Mutations in a nanobody against an adenine-specific DNA methyltransferase

Target, site-specific DNA-methyltransferase (adenine-specific): MANKYQITNQKQLREAFWQFCDECGIDYTGKKTKFNLDLNMTFNDWKDGLQKDGVISDKLCFRALLY

Starting nanobody, numbered sequentially along the chain: QVQLQESGGGLVAAGGSLRLSCAASGNSFSRYSYGWYRQAPGKERELVASIYLPFITDYADSVKGRFTISRDNAKNTVYLAMASLKPEDTAVYYCAAGRMTPKGGLRRYPSEYDYWGQGTQVTVSS

Backbone model:
Amino acid sequence: MANKYQITNQKQLREAFWQFCDECGIDYTGKKTKFNLDLNMTFNDWKDGLQKDGVISDKLCFRALLY
Amino acid sequence: QVQLQESGGGLVAAGGSLRLSCAASGNSFSRYSYGWYRQAPGKERELVASIYLPFITDYADSVKGRFTISRDNAKNTVYLAMASLKPEDTAVYYCAAGRMTPKGGLRRYPSEYDYWGQGTQVTVSS
């Protein structure tokens, strides 16, 4: 059976987050590898929405880190 | 604000293919999520497919495996590629747009979309 989740690992989730930032006009220049509190908080809120919509599993949502 | 214009509808034989286009004009095409809805006579408007990011999509069960939604930010256009068409797919197809939020969001009820196109008729003959 095919995996029902569209994003199944942390690398894919981070890549999707940066694309979301690009599309929403959120500037992350120079902040992909340097901790930024606002981006980290945005990531956590954003992935909760994806979990609610069934794009990612509960386990991936719990474990995933932007940094 | 976004204005949406569908095109590509028409008459097609069962088993055939069509590609619908939804041209978006106005500000910030990339800041919206999009959906395709359809409405047959006497029925409620129903979700066909939705797209959040190019690889985050969803489909109604009745079209899964036959229809593909995609978006091209460079052309400000959303597509619905329709294959293996059936007479049951006959409807007016609408493009809809809603602003992305920090919570992320894939599927939307029609009331959660802010902008709608005027629709394009797809008729599938047996």

Every structure and binding outcome here is a computed prediction, and nothing was measured.

1. F55N/M100K. The starting nanobody has no reliable pose, so neither Phe55 in CDR2 nor Met100 in CDR3 has assignable contacts. The modelled interface improves greatly, and both mutations are carried forward. Binder Lys100 forms a salt bridge with target Glu23 and lies against target Phe20 and Cys24, while Asn55 only grazes target Gln6. Lysine plausibly suits a nonpolar patch bordered by an acid, though removing Phe55 may also matter.

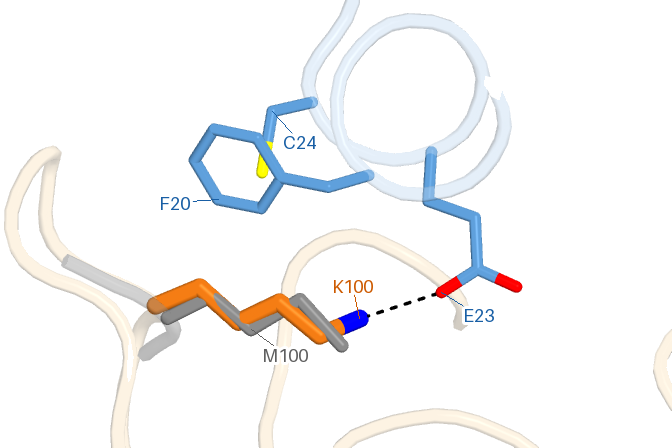
M100K beside target Phe20, Glu23 and Cys24, with the old side chain gray, the new one orange and target residues blue. Each close-up shows one of several predicted models, with close polar atoms joined by dashes; a bond that most other predictions lack is treated as absent in the text.

2. S30R/L53M. Ser30 in CDR1 rests on target Glu23 and hydrogen-bonds to its backbone; Leu53 in CDR2 touches the helical target residues Ala16, Gln19 and Phe20. The pair is predicted to impair binding. Met53 keeps leucine's partners, but Arg30 bonds to the backbone of target Asp22 instead. Framework Arg71 loses its salt bridge to target Glu23, and binder Pro54 and Lys100 leave target Gln19 and Phe20, respectively. The longer side chains may displace their neighbours.

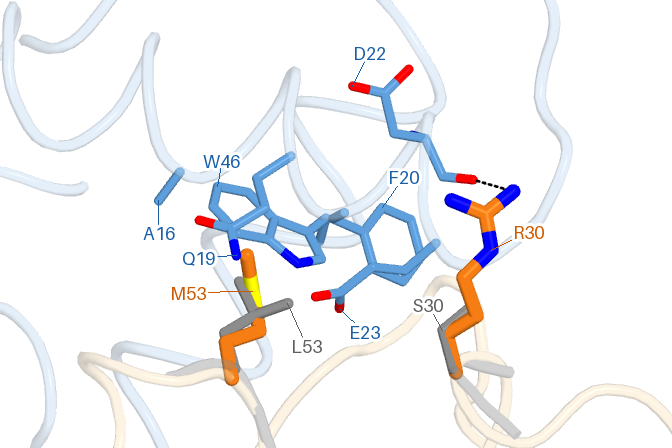
S30R/L53M near target Ala16, Gln19, Phe20, Asp22 and Glu23.

3. L53Q/Y109R. Leu53 lies against target Ala16, Gln19 and Phe20, whereas Tyr109 in CDR3 has no consistent partner. Predicted binding is essentially unchanged, and the mutant is set aside. Gln53 gains a hydrogen bond to the backbone of target Ala16 but leaves target Phe20. Binder Tyr52, Pro54 and Ile56 also lose some packing, which may offset the new bond.

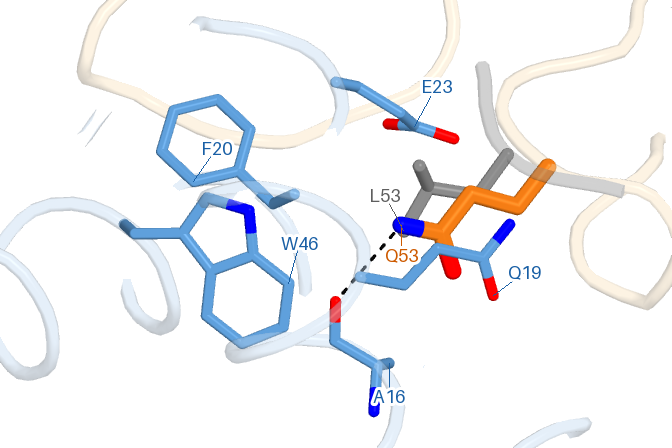
L53Q near target Ala16, Gln19 and Phe20.

4. Y52M/L106H. Tyr52 in CDR2 touches target Phe20 and hydrogen-bonds to target Trp46; Leu106 in CDR3 contacts target Asp53 and Val55. By the model, this mutant is less likely to bind. His106 preserves leucine's contacts, but Met52 lacks the hydroxyl for tyrosine's bond. Binder Arg108 also loses its bond to the backbone of target Asp53, so missing hydrogen bonds may account for the decline.

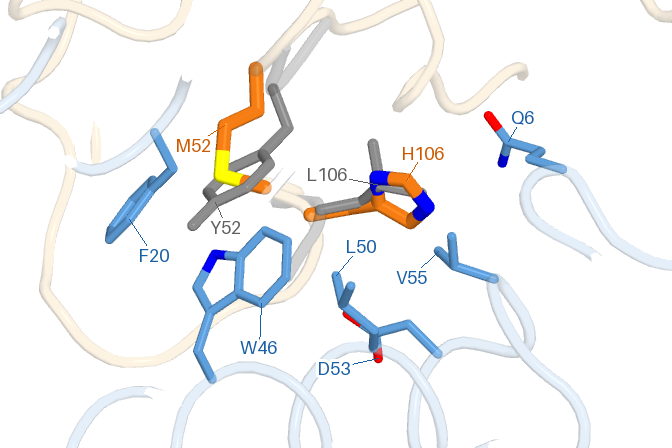
Y52M/L106H with target Phe20, Trp46, Asp53 and Val55.

5. T57S/T101I. Thr57 in CDR2 bonds through its backbone to target Gln6, and Thr101 in CDR3 just brushes target Phe20. The modelled interface deteriorates. Both new residues keep these interactions, so the contacts do not explain the result.

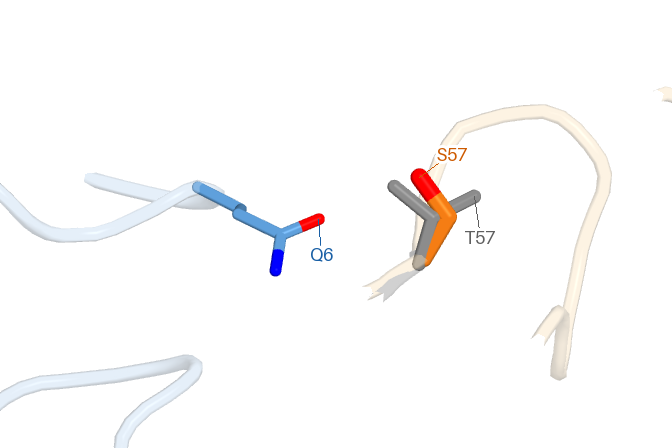
T57S beside target Gln6.

6. N55D/K100M. Asn55 grazes target Gln6, and Lys100 pairs with target Glu23 while touching target Phe20 and Cys24. Affinity is expected to fall sharply. Met100 touches all three residues but cannot form the salt bridge, and a new bond from binder Asn73 to target Glu23 apparently fails to compensate. The lost positive charge is a likely cause, although the added negative charge of Asp55 could contribute.

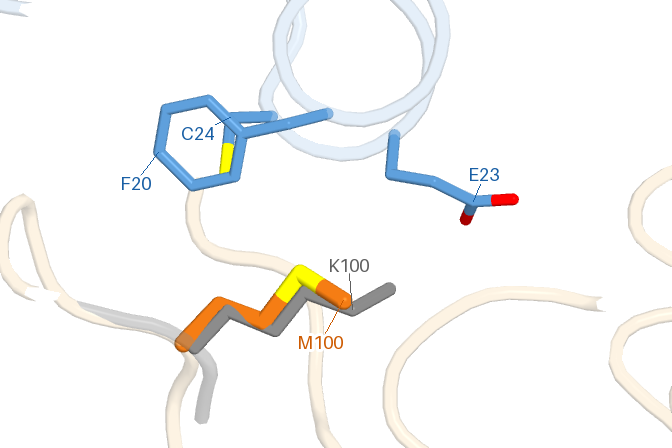
K100M with target Phe20, Glu23 and Cys24.

7. P54D/R108F. Pro54 in CDR2 rests on target Gln19; Arg108 in CDR3 holds target Asp53 by a salt bridge and a bond to its backbone. The model makes this mutant far less likely to bind, and finds no dependable pose. Phenylalanine cannot supply arginine's polar interactions, and aspartate in place of proline may loosen CDR2 or be repelled by the acidic site.

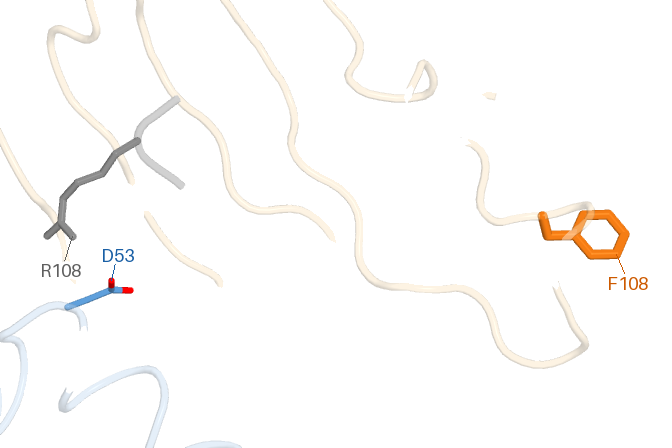
R108F near target Asp53, with the mutant laid onto the earlier design's pose.

8. R31Q/L106S. Arg31 in CDR1 touches target Cys24, while Leu106 lies against target Asp53 and Val55. Expected affinity stays about level, and neither mutation is kept. Both positions give up packing, but Ser106 retains the main-chain hydrogen bond to target Asp53. This suggests that the backbone matters more than the side chain at binder position 106.

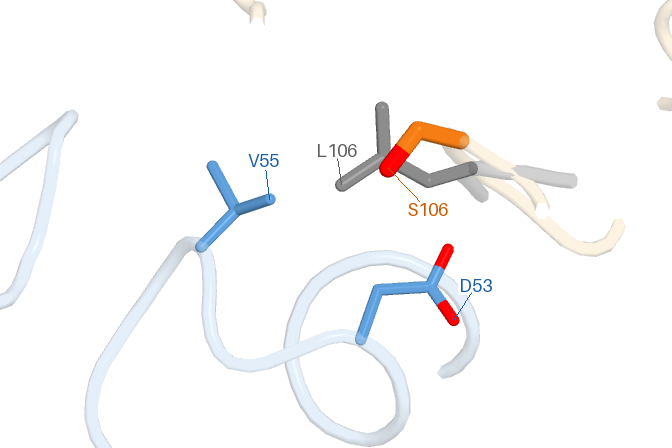
L106S beside target Asp53 and Val55.

9. I56V/G105I. Ile56 in CDR2 meets target Ile7, Leu50 and Val55; Gly105 in CDR3 skims target Gly49, Leu50 and Asp53. These mutations are expected to reduce affinity. The shorter Val56 reaches only target Val55. Ile105 adds packing against target Gly49 and Leu50, but binder Arg108 loses its bond to the target backbone. The added bulk may be a poor trade for a less filled hydrophobic patch.

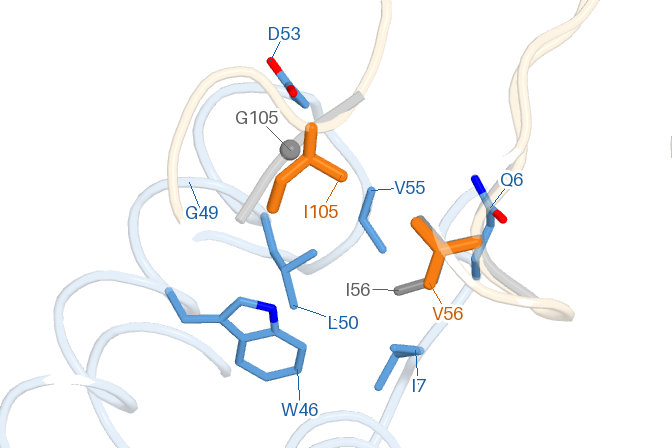
I56V/G105I among target Ile7, Gly49, Leu50, Asp53 and Val55.

10. K100P/K103G. Lys100 bridges to target Glu23, and Lys103 in CDR3 lightly touches target Asp45 and Trp46. Binding is predicted to be severely impaired, with no reliable placement on the target. The mutant removes two positive charges near target acids and alters backbone flexibility, either of which could unsettle CDR3.

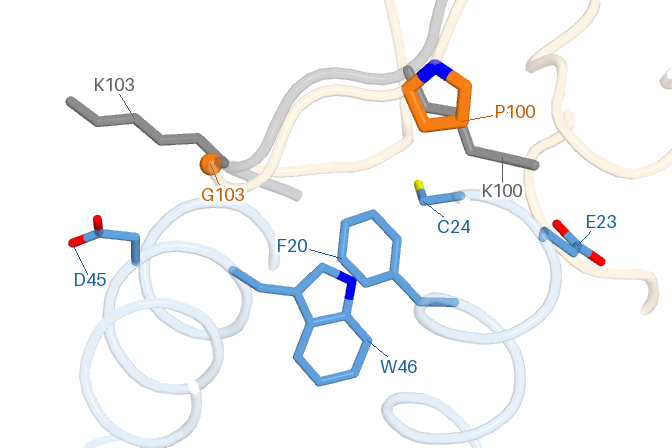
K100P/K103G with target Phe20, Glu23, Cys24, Asp45 and Trp46.

11. T101I/G104N. Thr101 brushes target Phe20, and Gly104 in CDR3 shares a backbone-to-backbone hydrogen bond with target Trp46. The modelled interface deteriorates greatly, leaving no trustworthy pose. Because mutant 5 still docks with Ile101, suspicion falls on Asn104, whose side chain may obstruct the close approach that glycine allows.

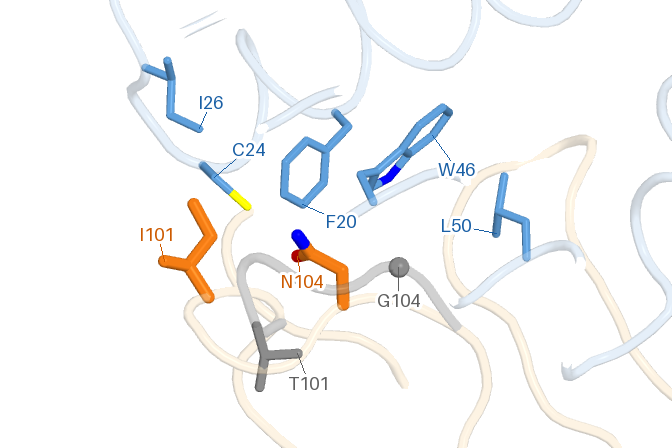
T101I/G104N laid onto the earlier design's pose, near target Phe20, Trp46 and Leu50.

12. S30T/Y109R. Ser30 touches target Glu23 and bonds to its backbone, while Tyr109 makes no lasting contact. The pair is predicted to improve binding, and this mutant becomes the best design so far. Thr30 repeats serine's interactions and Arg109 finds no steady partner, so the contacts leave the gain unexplained. Extra positive charge might help near an acidic surface, although mutant 3 carries Y109R without net benefit.

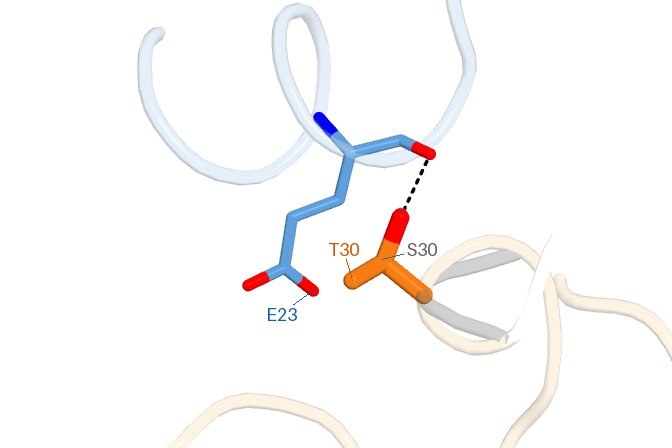
S30T beside target Glu23.

13. T30E/G105F. Thr30 bonds to the backbone of target Glu23, and Gly105 skims target Gly49, Leu50 and Asp53. Compared with the best design so far, a large drop in affinity is expected. Binder Glu30 loses the hydrogen bond and puts an acid against target Glu23. Phe105 contacts target Trp46, Gly49 and Leu50, but binder Leu106 leaves target Val55. Charge repulsion and loop crowding are both plausible causes.

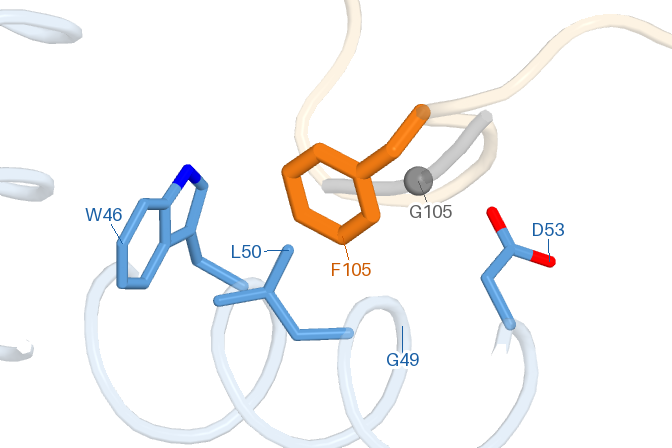
G105F with target Trp46, Gly49, Leu50 and Asp53.

14. L53V/G104D. In the best design so far, Leu53 touches target Ala16, Gln19, Phe20 and Glu23, and Gly104 grazes target Asp45, Trp46, Gly49 and Leu50. This mutant is much less likely to bind, by the model. Val53 keeps only target Gln19 and Phe20, while Asp104 merely brushes target Asp53. Binder Pro102 gains packing, which suggests that CDR3 shifts to accommodate a side chain at position 104.

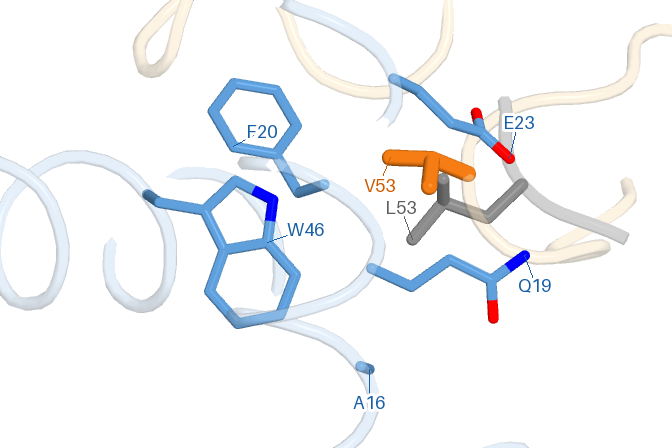
L53V near target Ala16, Gln19, Phe20 and Glu23.

15. Y52L/K100Y. Tyr52 lies against target Phe20 and Trp46, hydrogen-bonding to the latter, and Lys100 pairs with target Glu23. Predicted binding suffers heavily, and no convincing pose emerges. Leucine lacks the hydroxyl and tyrosine lacks the charge, so two polar anchors probably disappear together.

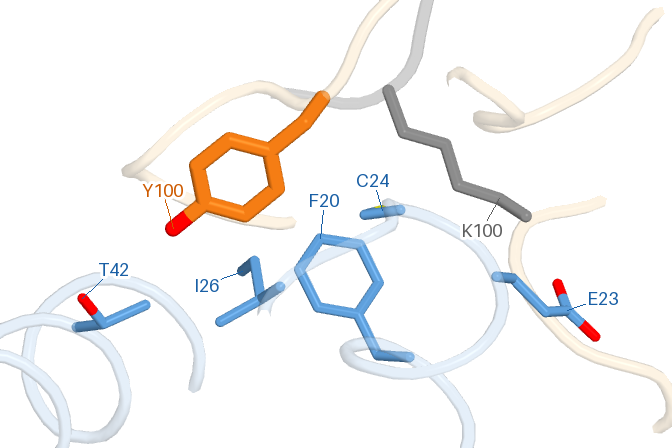
K100Y with target Phe20, Glu23 and Cys24.

16. L53Q/P102H. Leu53 contacts target Ala16, Gln19, Phe20 and Glu23; Pro102 in CDR3 only skirts target Phe20, Thr42, Asp45 and Trp46. The modelled interface improves, and both mutations are carried forward. His102 settles against target Asp45 and makes a backbone-to-backbone bond with target Trp46. Gln53 bonds to the backbone of target Ala16, with the same packing losses at neighbouring residues as in mutant 3. That neutral result points toward His102, but neither mutation is tested alone.

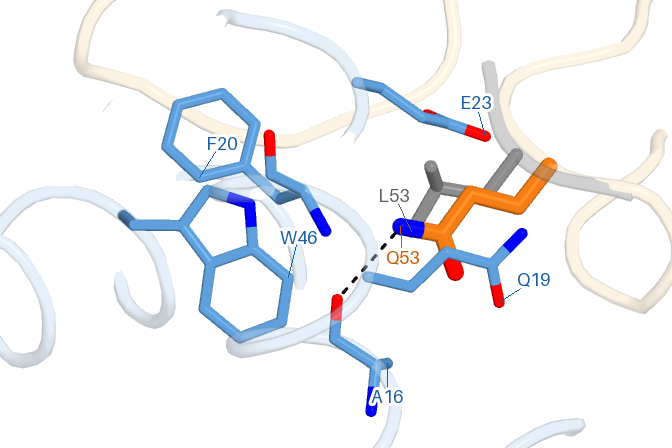
L53Q alongside target Ala16, Gln19, Phe20 and Glu23.

17. Q53L/K100R. Gln53 touches target Ala16 and Gln19, bonding to the former's backbone, while Lys100 bridges to target Glu23 and touches target Cys24. The mutations are expected to reduce affinity greatly. Leu53 loses the hydrogen bond, although Arg100 keeps lysine's contacts and binder Tyr52 regains packing against target Phe20 and Trp46. The lost bond or arginine's bulkier tip may contribute, but the contacts do not explain so large a decline.

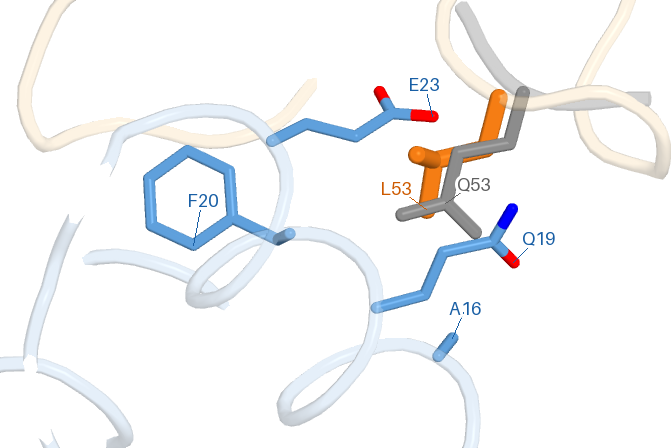
Q53L with target Ala16, Gln19, Phe20 and Glu23.

The best design overall is mutant 16, which carries S30T/L53Q/F55N/M100K/P102H/Y109R. It is predicted to bind far better than the starting nanobody, with moderate confidence in its modelled interface.

Final nanobody: QVQLQESGGGLVAAGGSLRLSCAASGNSFTRYSYGWYRQAPGKERELVASIYQPNITDYADSVKGRFTISRDNAKNTVYLAMASLKPEDTAVYYCAAGRKTHKGGLRRRPSEYDYWGQGTQVTVSS

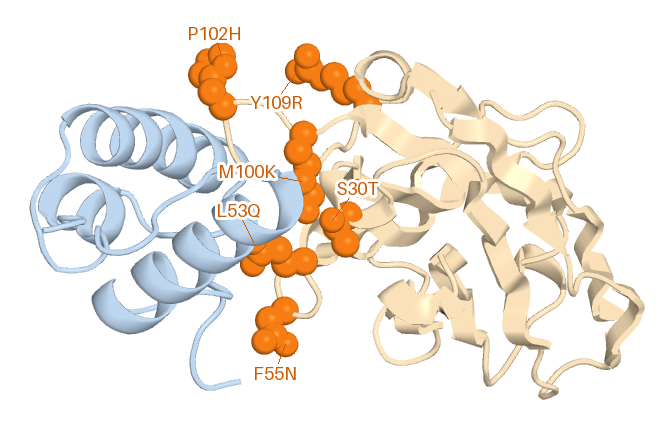
The whole final complex, with the target pale blue, the binder pale orange and side chains that differ from the start as orange spheres.

The predictions favor a binder that meets this target's acids with positive charge. Binder Lys100 and framework Arg71 pair with target Glu23, and binder Arg108 pairs with target Asp53. Lysine appears preferred at position 100, since every mutant replacing it fares far worse, even with arginine. Mutations always come in pairs here, so such single-position preferences remain inferences.

Around these salt bridges, the models favor a small hydroxyl residue at binder position 30, tyrosine at 52 to bond with target Trp46, and isoleucine at 56 to reach target Ile7 and Val55. Binder Gln53 and His102 are favored together, engaging the target's helices at Ala16, Asp45 and Trp46. Main-chain hydrogen bonds from binder Thr57, Gly104 and Leu106 extend the interface.

The predictions argue against introducing acids at binder positions 30, 54, 55 or 104, replacing Gly104 or Gly105 with larger residues, and exchanging polar anchors for nonpolar side chains. Added packing alone is a poor guide, as several mutants gain it while their predicted binding worsens.